A valine at the end of a helix offers its branched, nonpolar side chain to this nanobody's binding loops, with a glutamate and an arginine supplying charge elsewhere in the site. The target is the FAD assembly factor SdhE. All structures here are computed, and whether a change strengthens or weakens binding is a prediction that no measurement has confirmed.

Target sequence: MNDALIIRKKQLLYRANHRGIKEMDIIIGGYADAFIMDMPVDVLDEFEKIMSELDRDLLTWFVGEVEVPAHIKSPLFDTILQHTIDRQKNK

Starting nanobody: QLQLVESGGGLVQAGGSMRLSCAASRNIDHSFVGWHRQAPGKQRELVAKILLDVTLYADSVKGRFTISRDNTKNTVYLQMNSLKVEDTAVYYCAAMTLLESRQYWGQGTQVTVSS

The two are predicted to dock like this:
């Protein structure tokens, strides 16, 4: 992993854990804590796209109040919340 | 551990109203909290859930039921208006704590809607 990619992953990890609401720290930050260093670039690009949305919008999509828009809808988006739900099963 | 205790169930005539309460034994901030119900012979189904101020309702209850929370009392409510016989079920409170990533269930409260 080259230095630029390491720096990008660390910056995204910081952003993922410094959200405007604690619930997004837990969901987005928790997923990043577990997986960001192992993400290939294409997954990292998709993760950055998701986490760059407003926390309020992410909240409404994770709850299901609003349908996830096409540009965010993805297997990765579904997996992020499911990881939070499943986290303690691997203890 | 987190304990959830439902209250407020009982017998009500169709068209009536009822409010269920779910009291948590400790802070439920940062938790998905919701109500599920199970009618005899049917699978348990989601009725409503809430995280912060964002809510989701099953289509069958939209406009009739309202979920709300009072974090100062660690309590979540389900206001049920315009009740129908089809709403008859055992209602369960559930909480998924985001910090522990764990699901907790109450023991359930019976709601019976008579015609």
């Amino acid at each position: 992993m080259n230095d630029a990619l390491i720096i990008r992953k660390k910056q995204l990890l910081y952003r993922a854990n410094h959200r405007g609401i604690k619930e997004m720290d837990i969901i987005i930050g928790g997923y990043a804590d577990a997986f960001i260093m192992d993400m290939p670039v294409d997954v990292l690009d998709e993760f950055e796209k998701i986490m760059s949305e407003l926390d309020r919008d992410l909240l409404t999509w994770f709850v299901g109040e609003v349908e996830v828009p096409a540009h965010i809808k993805s297997p990765l988006f579904d997996t992020i919340l499911q990881h939070t739900i499943d986290r303690q099963k691997n203890k | 551990q987190l304990q959830l205790v439902e209250s407020g169930g009982g017998l009500v005539q169709a068209g009536g109203s009822m409010r269920l309460s779910c009291a948590a034994s400790r802070n439920i901030d940062h938790s998905f909290v919701g109500w599920h119900r199970q009618a005899p012979g049917k699978q348990r189904e989601l009725v409503a859930k809430i995280l912060l101020d964002v809510t989701l309702y099953a289509d069958s209850v939209k406009g009739r039921f309202t979920i709300s929370r009072d974090n100062t009392k660690n309590t979540v409510y389900l206001q049920m208006n315009s009740l129908k016989v089809e709403d008859t079920a055992v209602y369960y409170c559930a909480a998924m704590t985001l910090l522990e990533s764990r699901q907790y269930w109450g023991q359930g409260t019976q709601v019976t809607v008579s015609s």

Numbering runs sequentially along each chain and follows no antibody scheme. At the start, the binder's CDR2 covers that valine, target Val63, along with Leu59. All three CDRs meet target Glu23, and CDR3 extends to target Ile26 and the stretch from Ile85 to Gln88. Each candidate changes the binder and is compared with the incumbent, the best design so far.

Changing phenylalanine 32 to lysine in CDR1 reduces predicted binding. The ring rests on target Val63 and Leu81, and a charged amine plausibly suits those nonpolar neighbours poorly. The candidate cannot be placed reliably on the target, so its own contacts are unknown.

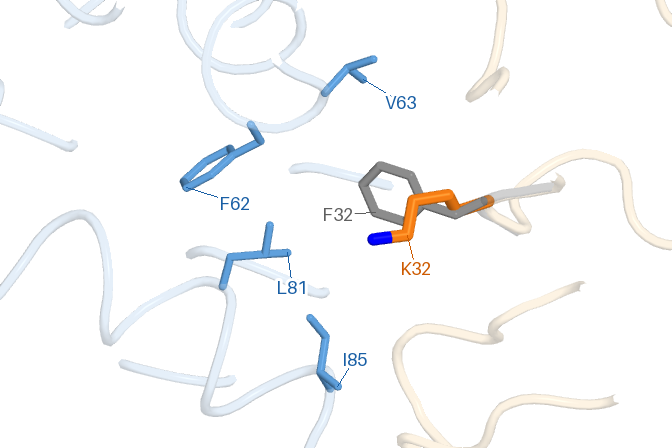
Phenylalanine 32 to lysine, overlaid on the incumbent's pose, with the old side chain gray, the new one orange, and target Phe62, Val63, Leu81 and Ile85 blue. The close-ups each come from a single predicted structure, whose polar contacts are dashed; only those that persist from model to model count as bonds in the text.

Valine 54 to isoleucine with threonine 55 to alanine scores far below the incumbent. In CDR2, Val54 nestles against target Leu59, Thr60, Val63 and Glu65, while Thr55 only grazes the surface. A longer side chain at 54 may crowd that space, but there is no dependable model, and either change could be responsible.

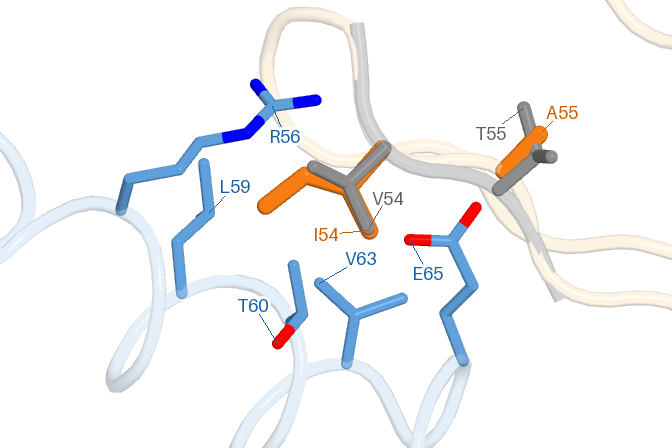
Valine 54 to isoleucine and threonine 55 to alanine, overlaid on the incumbent's pose near target Leu59, Val63 and Glu65.

With phenylalanine 32 to histidine and leucine 51 to asparagine, the nanobody is predicted to bind far more weakly. Its Leu51, in CDR2, lies across target Glu23, Leu59 and Val63. No clear binding mode emerges, though both changes put polar groups where hydrocarbon covered target Val63, which may explain the loss.

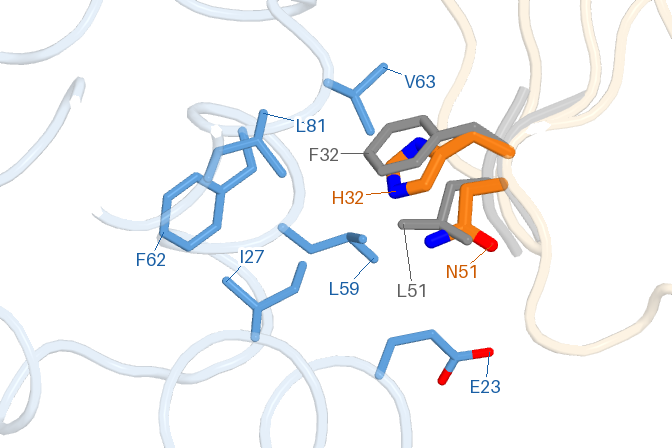
Phenylalanine 32 to histidine and leucine 51 to asparagine, overlaid on the incumbent's pose near target Glu23, Leu59 and Val63.

Leucine 56 to phenylalanine improves predicted binding and gives a new incumbent. The leucine skims the target from Val63 to Glu65, whereas the ring settles onto Val63 and Gly64. Glycine leaves the backbone exposed, a good resting place for a flat ring. Binder Thr55 also gains hydrogen bonds to target Glu65, including one between backbones, suggesting that this edge of CDR2 sits more snugly.

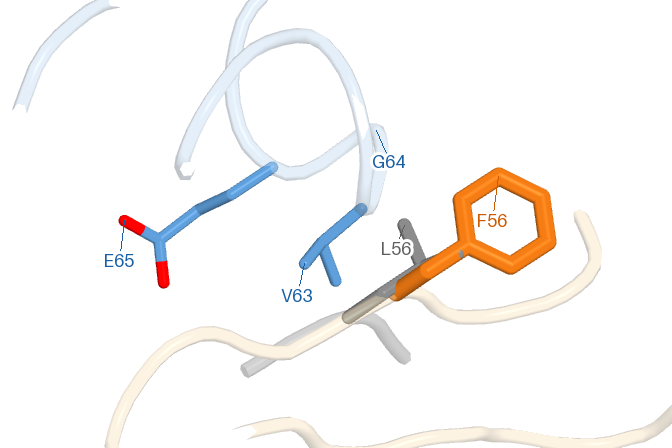
Leucine 56 to phenylalanine beside target Val63, Gly64 and Glu65.

Leucine 52 to arginine with methionine 96 to asparagine leaves predicted binding essentially unchanged, and the incumbent stays. The arginine keeps the leucine's contacts with target Glu23 and Leu59, reaches Ile21 and forms a salt bridge to Glu23. In CDR3, however, Asn96 largely gives up the methionine's packing on target Ile85, and binder Thr55 loses its backbone pairing. Gains and losses may cancel.

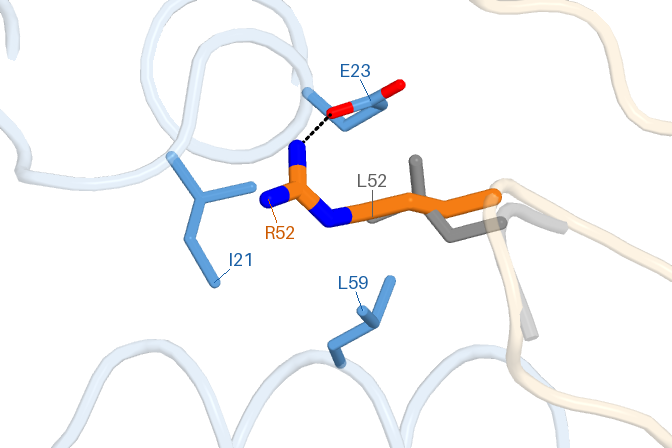
Leucine 52 to arginine beside target Ile21, Glu23 and Leu59.

Changing phenylalanine 56 to methionine sharply reduces predicted binding, leaving no trustworthy placement. Methionine and leucine are both hydrophobic, yet both score below phenylalanine here. The inference is that target Val63 and Gly64 favor a broad, rigid face over a flexible chain.

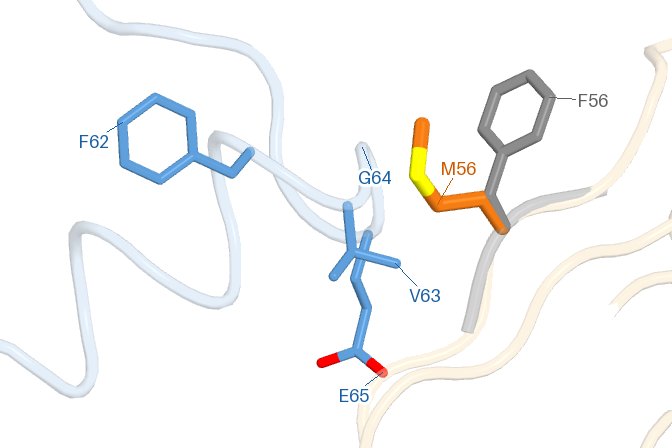
Phenylalanine 56 to methionine, overlaid on the incumbent's pose near target Val63 and Gly64.

A candidate carrying phenylalanine 32 to tryptophan and lysine 49 to arginine scores far below the incumbent. Both original residues border target Val63, the CDR2 lysine only lightly. Both replacements are larger, so crowding is plausible, but the modelled complex is too uncertain to show it.

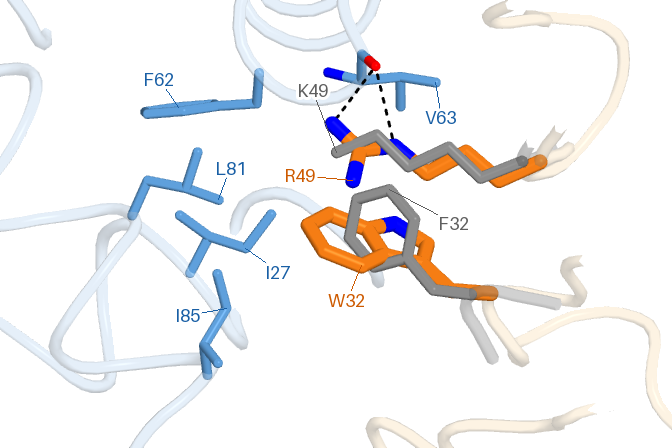
Phenylalanine 32 to tryptophan and lysine 49 to arginine near target Phe62, Val63 and Leu81.

Valine 54 to alanine with methionine 96 to phenylalanine is predicted to bind more tightly, and both changes carry forward. Ala54 still meets target Leu59, Thr60 and Val63 but releases Glu65, and binder Thr55 loses its backbone pairing with that glutamate. Phe96 leans on target Ile85 as methionine did. A ring may cover the isoleucine better, but the contacts do not clearly explain the gain or assign it to either change.

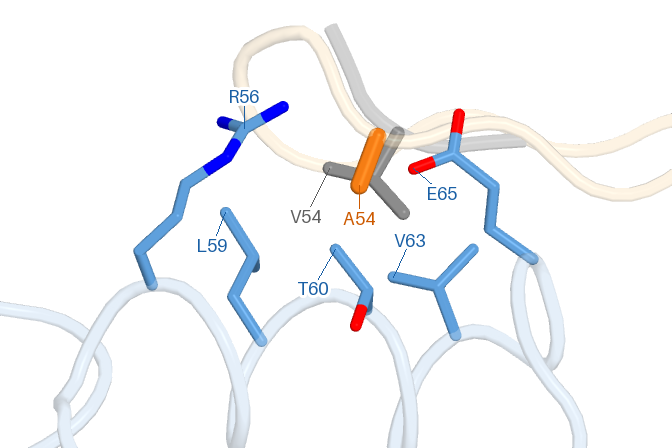
Valine 54 to alanine beside target Leu59, Thr60, Val63 and Glu65.

Phenylalanine 32 to isoleucine with leucine 99 to aspartate scores above the incumbent and replaces it. Ile32 has no lasting contact where the ring met target Val63 and Leu81. In CDR3, Asp99 merely brushes target Ile26, against which the leucine packed. Both positions lose contact, so the interface offers no evident reason for the improvement.

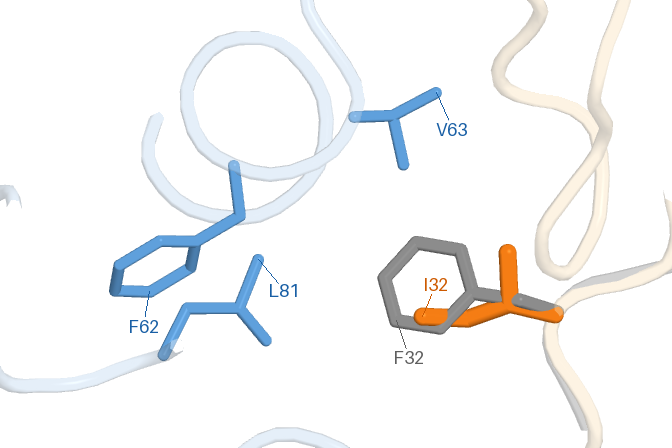
Phenylalanine 32 to isoleucine near target Phe62, Val63 and Leu81.

After aspartate 99 to serine, predicted binding is about the same, so the aspartate stays. Serine also brushes target Ile26 and comes faintly into contact with Arg87. A negative charge at this peripheral position appears unnecessary.

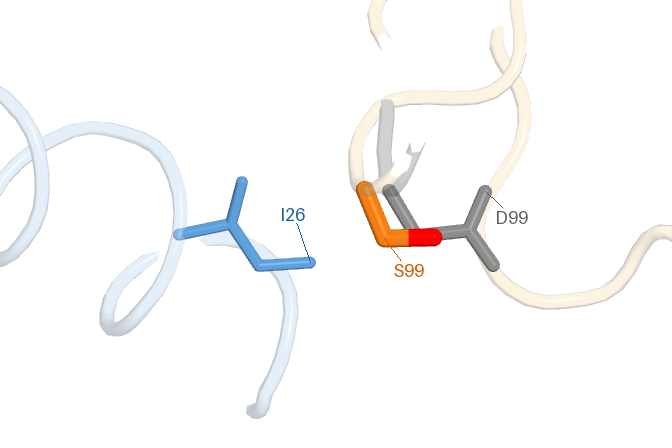
Aspartate 99 to serine near target Ile26.

Histidine 30 to arginine together with aspartate 53 to glutamine reduces predicted binding. In CDR1, Arg30 still lies against target Lys22 and Glu23 but lacks the histidine's hydrogen bond to Glu23. In CDR2, neutral Gln53 trades the salt bridge with target Arg56 for glancing contact with Leu59 and Glu65. Either loss could matter, and placing an arginine near a glutamate evidently does not guarantee a salt bridge.

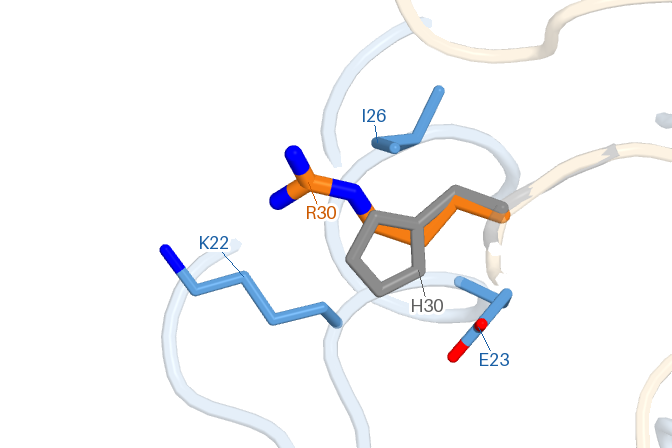
Histidine 30 to arginine beside target Lys22, Glu23 and Ile26.

Aspartate 53 to isoleucine with leucine 98 to valine is predicted to bind much more weakly. Isoleucine cannot pair with the charge of target Arg56, and valine may be too short to reach target Glu23 and Ile26 as the CDR3 leucine does. Both readings rest on the old contacts, since the candidate finds no convincing position.

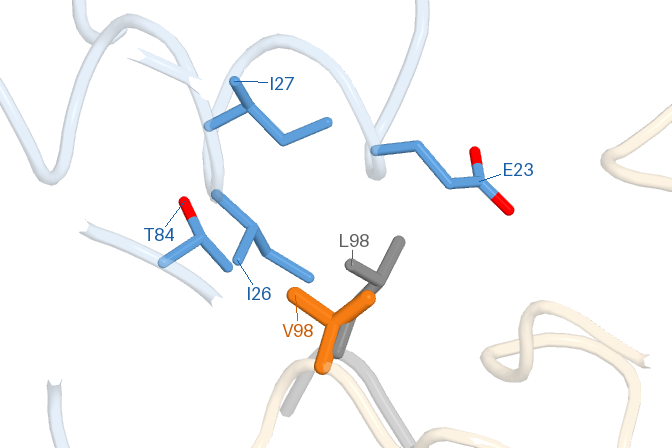
Leucine 98 to valine, overlaid on the incumbent's pose near target Glu23, Ile26 and Ile27.

With serine 101 to phenylalanine in CDR3, predicted binding is improved, and the candidate becomes the incumbent. The serine hydrogen bonds to the backbone of target Thr84 and touches Gln88. Phenylalanine instead spreads across target Ile26, Thr84, Arg87 and Lys89, and its backbone hydrogen bonds to that of Lys89. Arginine and lysine have long hydrocarbon stems that can support a ring. Binder Phe96 also gains contact with target Gln88, and binder Arg102 with target Lys89 and Asn90, suggesting that the surrounding loop seats better.

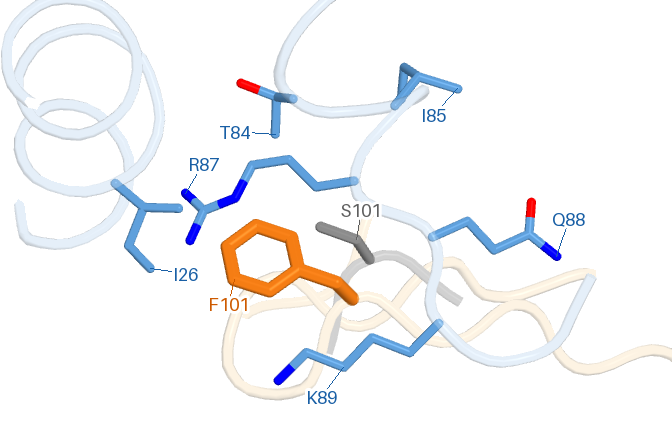
Serine 101 to phenylalanine among target Ile26, Thr84, Arg87 and Lys89.

Phenylalanine 96 to leucine with phenylalanine 101 to arginine scores far below the incumbent. Leu96 keeps target Ile85 but loses Thr84 and Gln88. Arg101 hydrogen bonds to target His83 and retains Arg87, while giving up the ring's other contacts. Binder Arg102 and Gln103 also lose packing on the target's Gln88 to Asn90 loop, and a new hydrogen bond seems poor compensation.

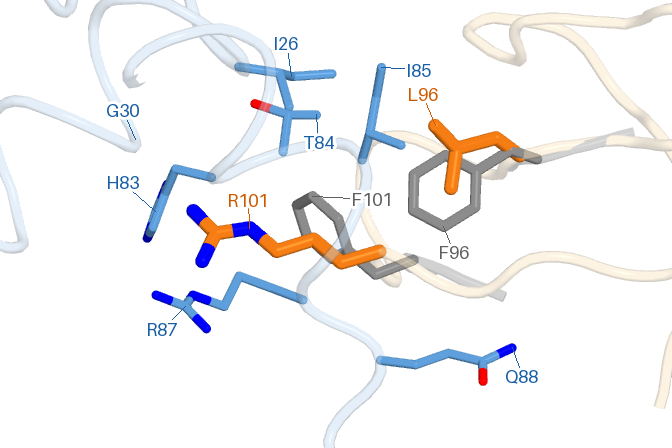
Phenylalanine 96 to leucine and phenylalanine 101 to arginine near target His83, Ile85 and Arg87.

Under phenylalanine 56 to lysine and phenylalanine 101 to isoleucine, predicted binding is reduced. Lys56 still rests on target Val63 and Gly64, though without a flat face. Ile101 reaches only target Arg87 and Gln88, dropping the backbone bond to Lys89, and binder Arg102 and Gln103 let go of target Asn90. The visible losses lie in CDR3, but either change may contribute.

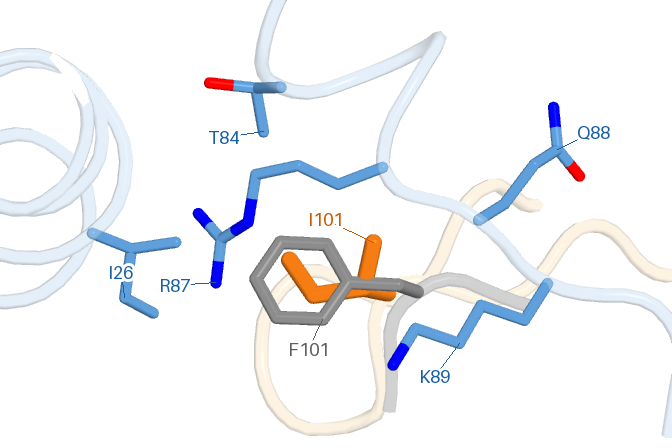
Phenylalanine 101 to isoleucine near target Arg87, Gln88 and Lys89.

Leucine 51 to isoleucine plus phenylalanine 101 to tyrosine greatly reduces predicted binding, and no credible arrangement results. The changes look conservative, but both fall at closely packed positions. Moving a branch point beside target Leu59 and Val63, or adding a hydroxyl near target Thr84 and Arg87, could spoil the fit.

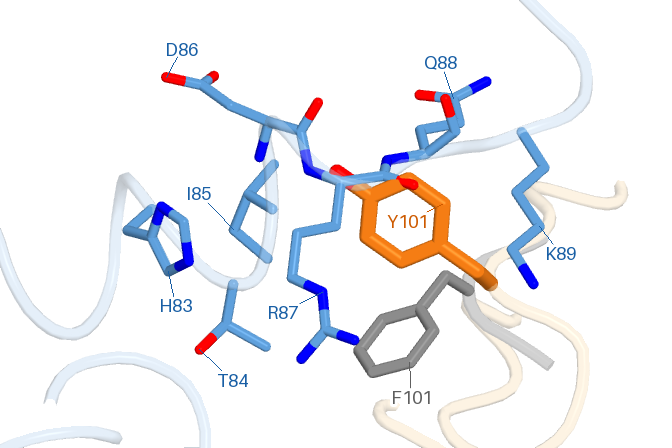
Phenylalanine 101 to tyrosine, overlaid on the incumbent's pose near target Thr84, Arg87 and Lys89.

The candidate with histidine 30 to arginine and phenylalanine 96 to tyrosine is predicted to bind far more weakly. Its geometry is unresolved. Arginine may again forfeit the hydrogen bond to target Glu23, and the tyrosine hydroxyl may lack room or a partner around target Thr84, Ile85 and Gln88.

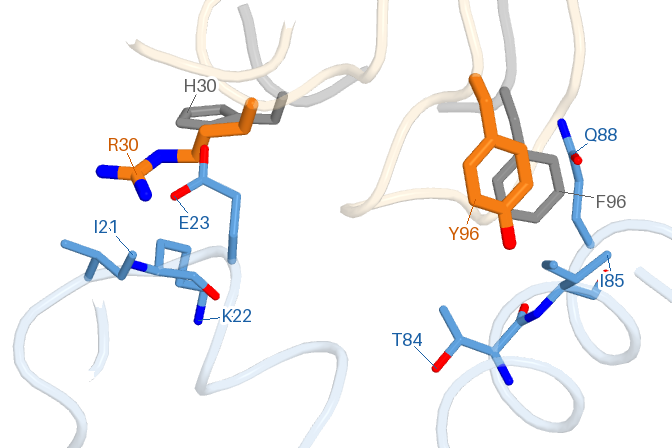
Histidine 30 to arginine and phenylalanine 96 to tyrosine near target Glu23, Ile85 and Gln88.

Aspartate 53 to tyrosine with arginine 102 to glutamine scores far below the incumbent. Tyr53 lies against target Arg56 and Leu59 without the salt bridge, and binder Ala54 gains contact with target Thr60. Gln102 scarcely reaches target Lys89, where the arginine covered both Lys89 and Asn90. Binder Phe101 also loses its packing and backbone bond with Lys89, and binder Gln103 its packing on target Gln88. The added contacts apparently cannot offset the losses in both loops.

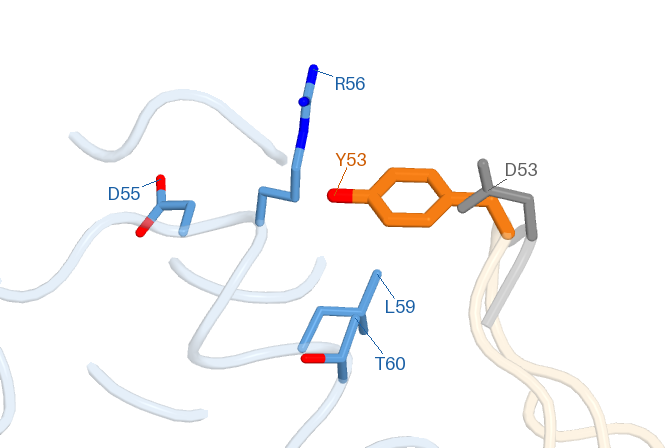
Aspartate 53 to tyrosine beside target Arg56 and Leu59.

The best design overall is the incumbent established by serine 101 to phenylalanine, which also carries Ile32, Ala54, Phe56, Phe96 and Asp99. It is predicted to bind far more tightly than the start, and its interface is modelled with confidence.

Final nanobody: QLQLVESGGGLVQAGGSMRLSCAASRNIDHSIVGWHRQAPGKQRELVAKILLDATFYADSVKGRFTISRDNTKNTVYLQMNSLKVEDTAVYYCAAFTLDEFRQYWGQGTQVTVSS

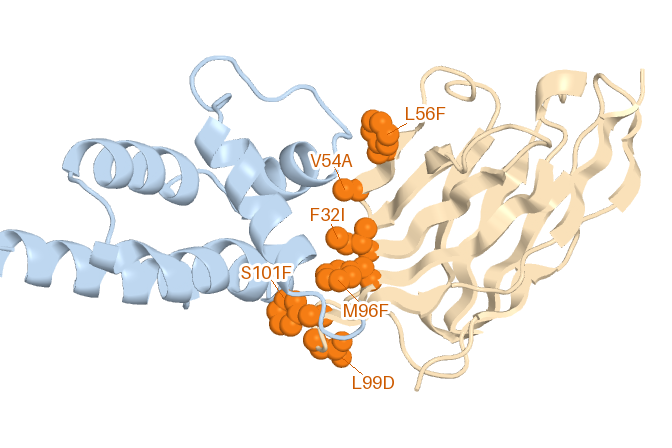
The final complex, with the target pale blue, the binder pale orange and side chains that differ from the start as orange spheres.

For this target, the predictions favor nonpolar packing bordered by specific polar contacts. In CDR2, Leu51, Leu52 and a small residue at 54 cover the patch around target Leu59 and Val63, while Phe56 lies over target Val63 and Gly64. In CDR3, Leu98 meets target Glu23 and Ile26, and Phe96 and Phe101 engage the helix end around target Thr84. The phenylalanines at 56 and 101 have the clearest support, since each is tested alone. The favored polar pairs are binder His30 with target Glu23, binder Asp53 with target Arg56 and binder Thr55 with target Glu65, while binder residues 101 to 103 run along the target's Gln88 to Asn90 loop. Binder position 32 needs no ring, and 99 accepts a small polar residue.

The predictions disfavor lysine at 32 and a flexible chain in place of the ring at 56. On the weaker evidence of paired changes, they also argue against removing the acid at 53, replacing His30 or Arg102, reshaping Leu51 or Leu98, enlarging residue 54, and exchanging either CDR3 phenylalanine, even for tyrosine.